# Interface replacements in a minibinder against an Ellagibacter DUF523 protein

The target was the DUF523 domain-containing protein from Ellagibacter.

Target sequence: MRIAVSACLLGETCRYDGRSKPCARVQELVALGHELVPICPEVTGGLPTPRTPCEIVRAPRMKGKKAHTANEHSWTILDASGADRTAAYARGAQAELARAKEAGCELAILKAKSPSCGSGEVYDGTFSGTLVPGWGIAAAAFRDAGIAVIDETADFSRLANG

Starting binder: QEFDDFFEVVRAFAKELQEIIASDRDFDRVRRRIDDAMDRYLEANEDDEFDTAALYRFMRRYGRARLEAFRQ

Here is the predicted structure of the unmutated complex.
């Protein structure tokens, strides 16, 4: 199977702090015959390493509007110093999705909680350590394109049999 | 878009806090200046279309995190 993978999980030092998060469980998938396609949406989008950490700020409920009709696709990326990184995140997500589609990726294993790669949980945009339900920008793009997204904490047992 | 005002306010507040923190080493003065900024931003935006409670939550949490980092 071809699998898009957050590059930091494969040992690349591309995280905001200049470090990696190598994950042996992910790396072992190569020995099982899987082909891994490394992605780093933030670097691909033009951000340096190291860089100021970022969080997603979502638009609030607007006065007089129903919650379910408002703001689900409206967001900005704020770094901890207040700078706007929205264009870099959007650009990197689309470029990495296109590469993953061209490579024929059927699954993505993306770094948990990341503002680019998180699936199901992300930080709330206040840099306070508060997690909320939500998806990173690249992770959401992969999901919306029909590529299943899991993180490095998931159960890989079905990948071992295939 | 109608959400641009909220994002512009949030970015402006974050930038102002960074300027306050960069310009002063006294924790009590920095804390008071952040509190004053929060009051100004709430008053200036009380009539906007976005939920004012959301702006308050952002400023309170962001400001607390910045003060904690400043104290170190």
């Amino acid at each position: 199977m071809r699998i898009a993978v957050s590059a930091c999980l494969l040992g690349e030092t591309c995280r905001y702090d200049g470090r990696s998060k190598p994950c042996a469980r992910v790396q072992e998938l190569v020995a099982l015959g899987h082909e891994l396609v490394p992605i780093c949406p933030e670097v691909t989008g033009g951000l340096p390493t190291p860089r100021t950490p970022c969080e997603i700020v979502r638009a609030p409920r607007m006065k007089g509007k129903k919650a379910h009709t408002a703001n689900e696709h409206s967001w900005t990326i704020l770094d901890a110093s207040g700078a706007d990184r929205t264009a870099a995140y959007a650009r990197g997500a689309q470029a990495e999705l296109a590469r993953a589609k061209e490579a024929g990726c059927e699954l993505a294993i993306l770094k948990a909680k990341s503002p680019s790669c998180g699936s199901g949980e992300v930080y709330d945009g206040t840099f306070s350590g508060t997690l909320v339900p939500g998806w990173g920008i690249a992770a959401a793009a992969f999901r919306d394109a029909g590529i299943a997204v899991i993180d490095e904490t998931a159960d890989f047992s079905r990948l071992a049999n295939g | 878009q109608e959400f641009d005002d909220f994002f512009e306010v949030v970015r402006a507040f974050a930038k102002e806090l960074q300027e306050i923190i960069a310009s002063d080493r006294d924790f009590d003065r920095v804390r008071r200046r952040i509190d004053d900024a929060m009051d100004r931003y709430l008053e200036a935006n009380e009539d906007d279309e976005f939920d004012t409670a959301a702006l308050y939550r952002f400023m309170r949490r962001y400001g607390r995190a910045r003060l904690e980092a400043f104290r170190q």

All structures and binding effects described here were computed, and none was measured.

## F7V/Q18R/E49D/Y62F

The F7V/Q18R/E49D/Y62F mutant was inferior to the starting design by the score. In the binder's first helix, Phe7 had lain across target Val57, Arg58, Ala59, Ser74, Trp75 and Thr76, and the smaller valine lost the first two. Binder Asp49 formed a salt bridge to target Lys65 but lacked Glu49's backbone hydrogen bond to target Lys63. Binder Phe62 lost the tyrosine's hydrogen bond to target Ala80, and Arg18 shifted contact from target Ser81 to Gly82 and Ala83. The whole pose moved, so no single replacement could be blamed.

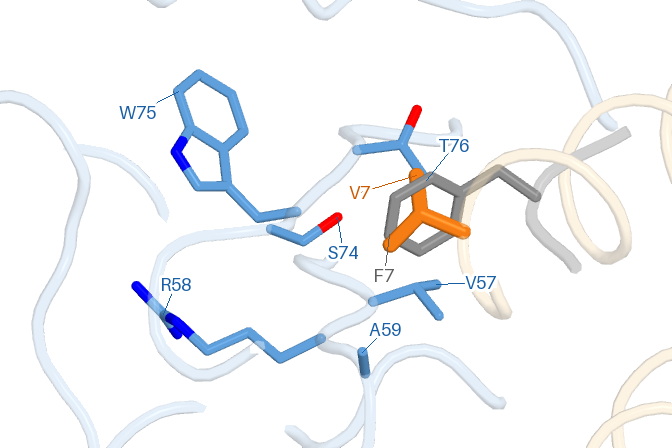
F7V near target Val57, Arg58 and Trp75, with the old side chain gray, the new one orange and target residues blue. In every panel, a dashed line is a polar contact in that particular model; a bond that most other predictions lack is treated as absent in the text.

## F58L/A65V

With F58L/A65V, predicted binding was greatly reduced, and the binder could not be placed reliably. In the third helix, Phe58 had rested against target Leu78 and Thr126, while Ala65 only grazed target Thr126, Phe127 and Ser128. Losing the flat ring may have weakened packing, or the branched valine may have suited the helix poorly.

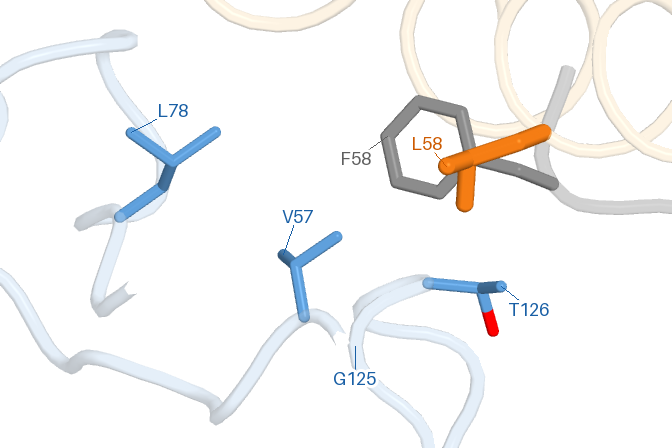
F58L beside target Val57, Leu78, Gly125 and Thr126.

## K15E/A54R/F58W/A65D

K15E/A54R/F58W/A65D was far inferior by the score and gave no dependable complex. Binder Ala54 had sat against target Pro60, and binder Phe58 against target Leu78 and Thr126, so arginine and tryptophan may have crowded those sites. The two new acids, at previously marginal contacts, could also have contributed.

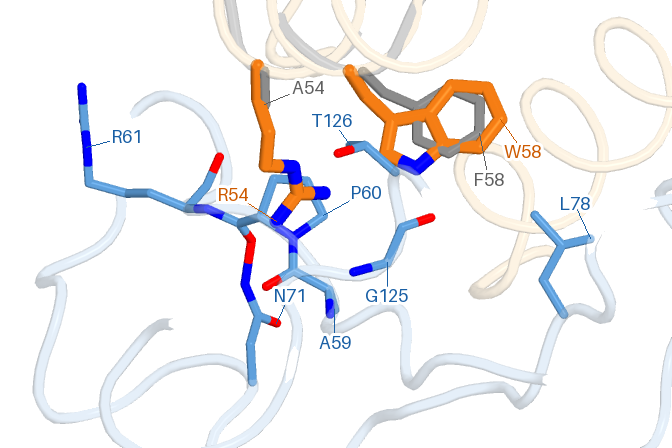
F58W and A54R laid onto the parent's pose, near target Pro60, Leu78 and Thr126.

## R66W

The single replacement R66W reduced predicted binding. Binder Arg66, in the third helix, had only brushed target Ala80 and Phe127. Tryptophan settled against Ala80, while a distant salt bridge between binder Glu2 and target Lys65 disappeared. Extra hydrophobic contact was apparently not enough at this edge.

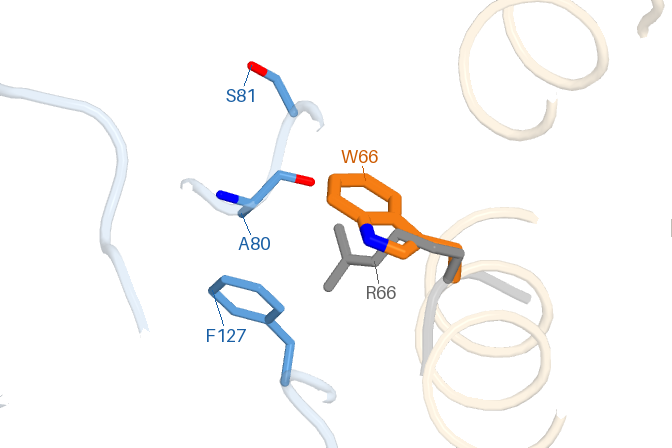
R66W with target Ala80, Ser81 and Phe127.

## F6Y/K15R/F58H/R61K

Predicted binding was improved in F6Y/K15R/F58H/R61K, which became the parent. Binder His58 kept contact with target Thr126 and exchanged Leu78 for Val57. Binder Lys61 preserved the salt bridge to target Asp124, Tyr6 stayed on target Pro60, and Arg15 remained peripheral.

Binder Ala65 also gained contact with target Phe127, and binder Arg66 hydrogen-bonded to the target's Ala80 backbone. The third helix may have seated better, although the credit belonged to the set as a whole.

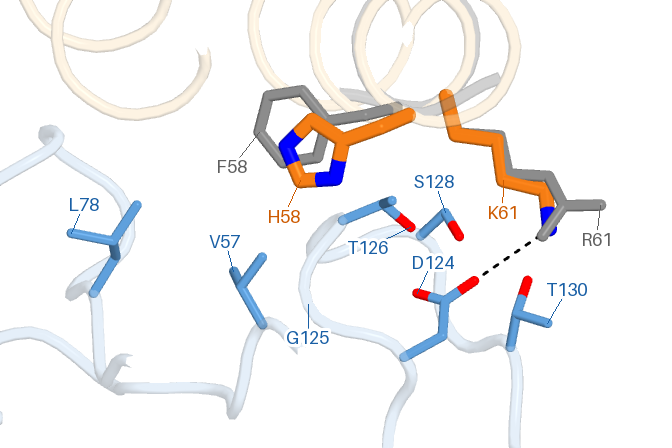
R61K and F58H near target Val57, Asp124 and Thr126.

## E2Y/F50E/K61H/R66F

E2Y/F50E/K61H/R66F sharply reduced predicted binding, leaving the binder's position uncertain. Histidine is mostly neutral and would poorly replace binder Lys61 opposite target Asp124, and phenylalanine cannot donate Arg66's hydrogen bond to target Ala80. Those were plausible causes, though the replacements at the lightly engaged binder positions 2 and 50 could not be cleared.

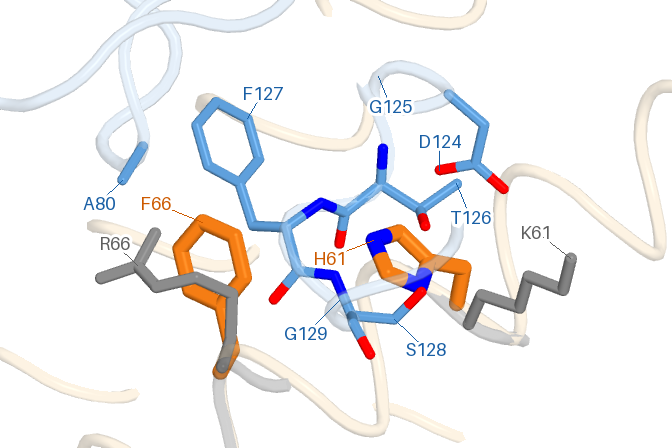
K61H and R66F laid onto the parent's pose, near target Ala80, Asp124 and Thr126.

## Y62M

Y62M was superior by the score and was carried forward. In the third helix, Tyr62 had hydrogen-bonded to the target's Ala80 backbone and touched Thr126 and Phe127, whereas methionine kept only Thr126. However, binder His58 gained a hydrogen bond to the backbone of target Gly125, and binder Ala14 reached target Leu78. The slimmer, flexible side chain probably let its neighbours fit more closely.

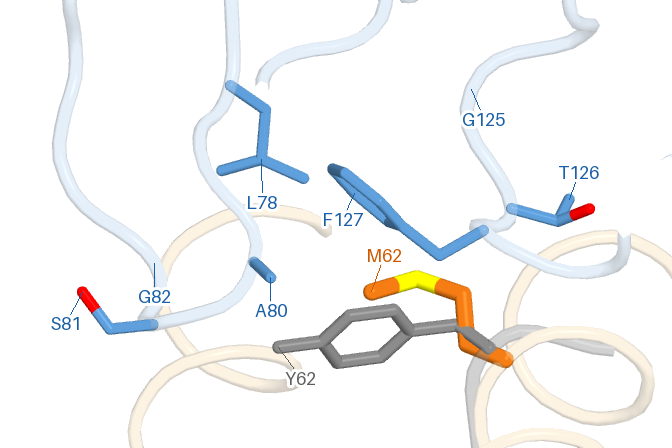
Y62M among target Leu78, Ala80, Thr126 and Phe127.

## V10S/F50Y/M62K/A65R

The V10S/F50Y/M62K/A65R mutant proved far inferior by the score, and no convincing binding mode emerged. It put long, charged side chains where binder Met62 and Ala65 had met target Thr126 and Ser128, which may have disrupted the packing. Binder Val10 and Phe50 had touched the target only lightly, but making them more polar could also have mattered.

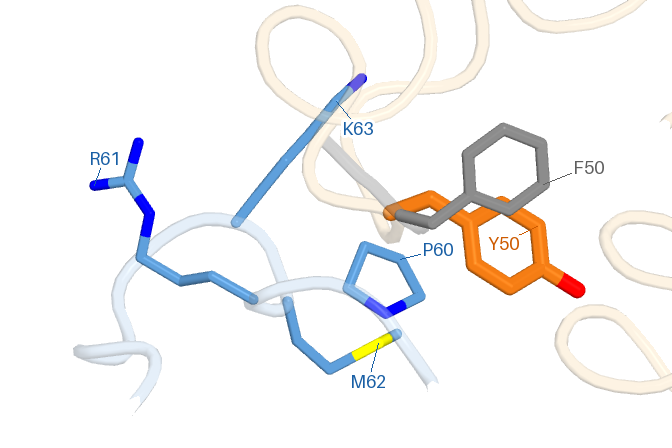
F50Y laid onto the parent's pose, beside target Pro60, Arg61, Met62 and Lys63.

## F7V/K61R

Predicted binding was heavily reduced by F7V/K61R. Binder Arg61 kept the salt bridge to target Asp124. Val7 retained most of the phenylalanine's partners but lost target Ala59, and binder Phe3 came away from target Ala59, Pro60 and Met62. Since Phe3 had also lost contacts in the earlier Val7 mutant, the large ring at position 7 may have helped position the first helix.

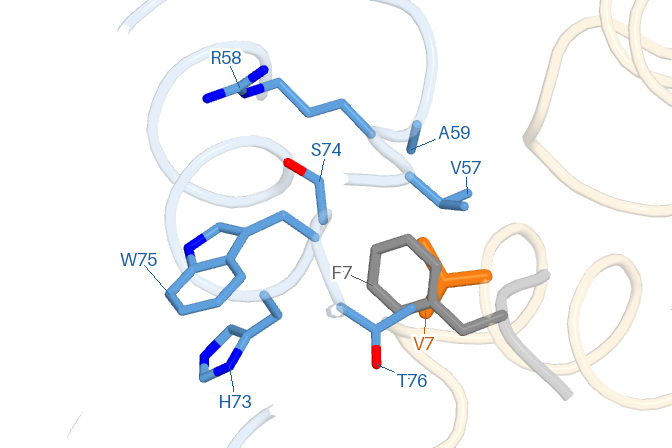
F7V against target Val57, Ala59, Trp75 and Thr76.

## Y6F/F7D/H58F/M62F

By the score, Y6F/F7D/H58F/M62F was far inferior to the parent. Binder Asp7 touched only target Thr76, and Phe3 again lost contacts. Binder Phe58 could not make the histidine's hydrogen bond to target Gly125. Binder Phe6 and Phe62 both touched more of the target than their predecessors, but this apparently could not offset a small, charged residue on a site suited to a ring.

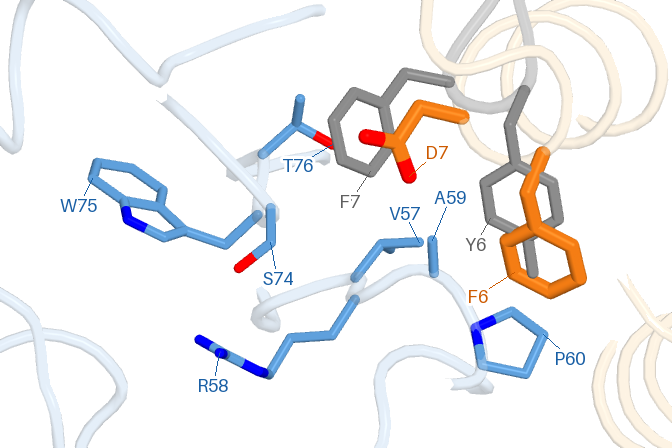
F7D and Y6F near target Val57, Ala59, Pro60 and Thr76.

## E2D/F7L/F50D/K61E

E2D/F7L/F50D/K61E also brought a large reduction in predicted binding. Binder Leu7 lost target Ser74 and Thr76, and Glu61 replaced the salt bridge to target Asp124 with a likely repulsion. Binder Asp2 and Asp50 made little or no contact, and the hydrogen bond from the binder's Asp48 backbone to target Lys63 vanished. With so many losses together, leucine's own effect remained unclear.

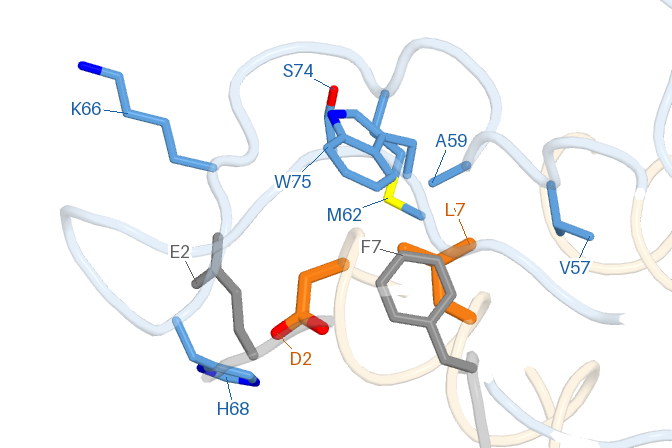
F7L and E2D near target Val57, Ala59, Met62 and Trp75.

## F3N/R15L

The F3N/R15L mutant was inferior by the score. At the start of the first helix, Asn3 hydrogen-bonded to target Ser74 but gave up the phenylalanine's contacts with target Pro60 and Met62. Binder Leu15 still touched target Gly82, while binder Arg11 lost its hydrogen bond to target Thr76. One new polar bond seemed a poor exchange for these losses.

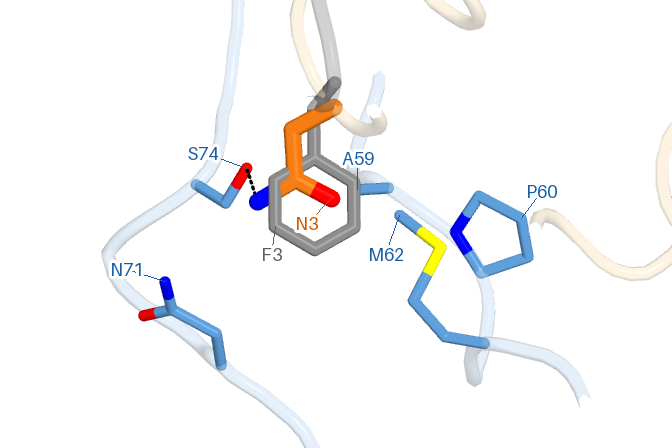
F3N with target Ala59, Pro60, Met62 and Ser74.

## Y6A/F7R/A14N/Q18M

With Y6A/F7R/A14N/Q18M, predicted binding was drastically reduced, and no trustworthy pose was found. All four replacements lay on the first helix's binding face. They removed the ring on target Pro60, put a charge in Phe7's broad site, added a polar group beside target Leu78 and changed the contact with target Ser81. The loss of both aromatic rings was a likely contributor.

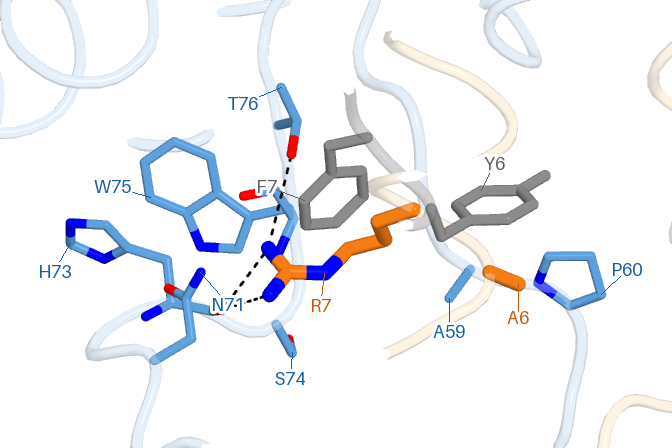
F7R and Y6A near target Ala59, Pro60, Trp75 and Thr76.

## D48A/A54Q

D48A/A54Q improved predicted binding and became the new parent. Binder Ala54 had hardly reached target Pro60, whereas glutamine lay against it and hydrogen-bonded to the backbone of target Arg61. In the binder's loop, Ala48 kept the bond to target Lys63, which ran through the binder's backbone and needed no acid. The glutamine's added reach was a plausible explanation, although neither replacement was tried alone.

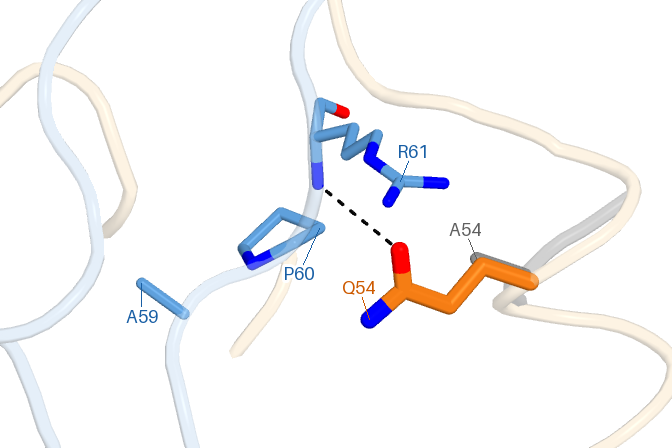
A54Q beside target Ala59, Pro60 and Arg61.

## E2A/V10I

Predicted binding was essentially unchanged by E2A/V10I, and the parent was kept. Near the binder's N-terminus, Ala2 touched target Met62, which the glutamate had only skimmed. Binder Ile10, like valine, made just slight contact with target Val57 and Leu78. Both positions appeared to tolerate these replacements.

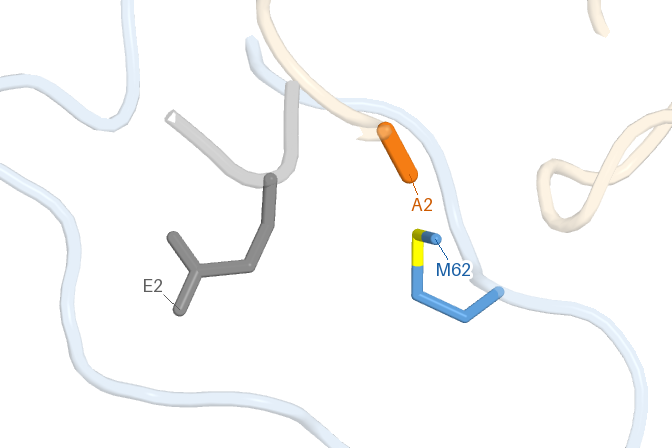
E2A near target Met62, with the old binder laid onto the new pose.

## F3Y/V10E/R15Y/F50W

F3Y/V10E/R15Y/F50W came out inferior by the score. Binder Tyr3 lost target Thr69 and Asn71, Trp50 lost target Met62, and Tyr15 loosened from target Gly82. Binder Glu10 brought a charge against the nonpolar target Val57. Binder His58 lost its hydrogen bond to target Gly125, and Gln54 switched its bond from target Arg61 to Arg58, suggesting that the set disturbed the fit beyond the replaced positions.

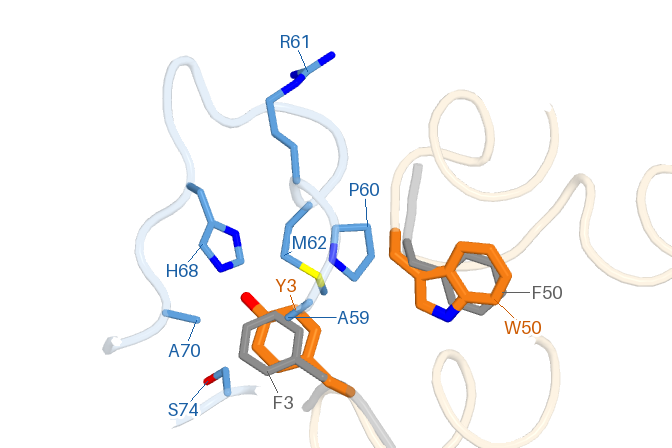
F3Y and F50W near target Ala59, Pro60, Met62 and Ser74.

## R11A/A48D

R11A/A48D reduced predicted binding. In the first helix, Arg11 had hydrogen-bonded to target Thr76 and formed a salt bridge with target Asp84, while alanine kept only a contact with target Leu78. Binder Asp48 retained the backbone bond to target Lys63. Losing the arginine was the likelier cause, though the restored aspartate could have played a part.

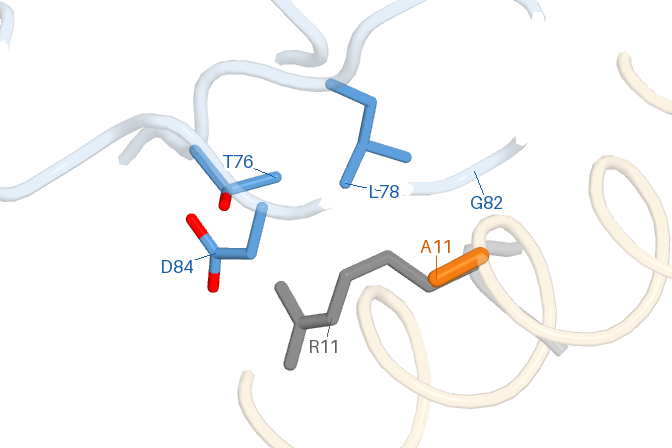
R11A with target Thr76, Leu78, Gly82 and Asp84.

## The best design

The best design combined F6Y/K15R/F58H/R61K, Y62M and D48A/A54Q. It was far superior to the start by the score, and its interface was predicted with confidence.

Final binder: QEFDDYFEVVRAFARELQEIIASDRDFDRVRRRIDDAMDRYLEANEDAEFDTAQLYRHMRKMGRARLEAFRQ

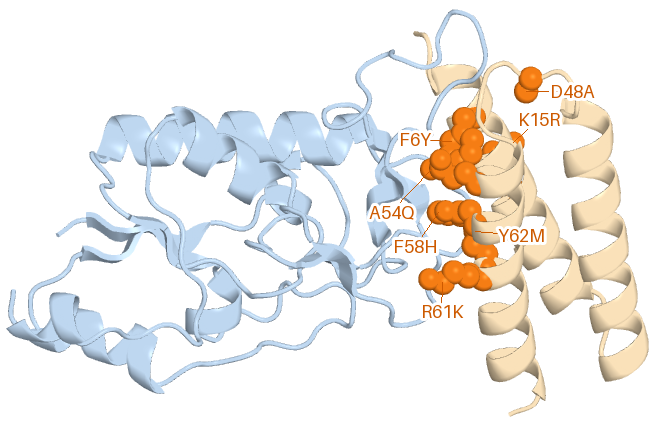
The final complex, with the target pale blue, the binder pale orange and side chains that differ from the start as orange spheres.

## What the predictions favored

On the binder's first helix, the predictions favored aromatic rings: Phe7 across the target strands carrying Val57 and Trp75, with Phe3 and Tyr6 at the Pro60 loop. Every mutant that replaced Phe7 fared worse, though each had other replacements too. Positive side chains suited two target acids, with binder Arg11 facing Asp84 and binder Lys61 facing Asp124.

The target's exposed backbone offered further anchors. Binder Gln54, His58 and Arg66 hydrogen-bonded to target Arg61, Gly125 and Ala80, respectively, while binder loop residues 48, 49 and 51 used their own backbone to hold target Lys63 and Arg61. Near target Thr126 and Ser128, the models favored flexible methionine over tyrosine at binder position 62, and alanine remained at 65.

The predictions argued against tryptophan at binder position 66 and, less directly, against shrinking or charging position 7, removing the positive charge at 11 or 61, and putting bulk or charge at 65.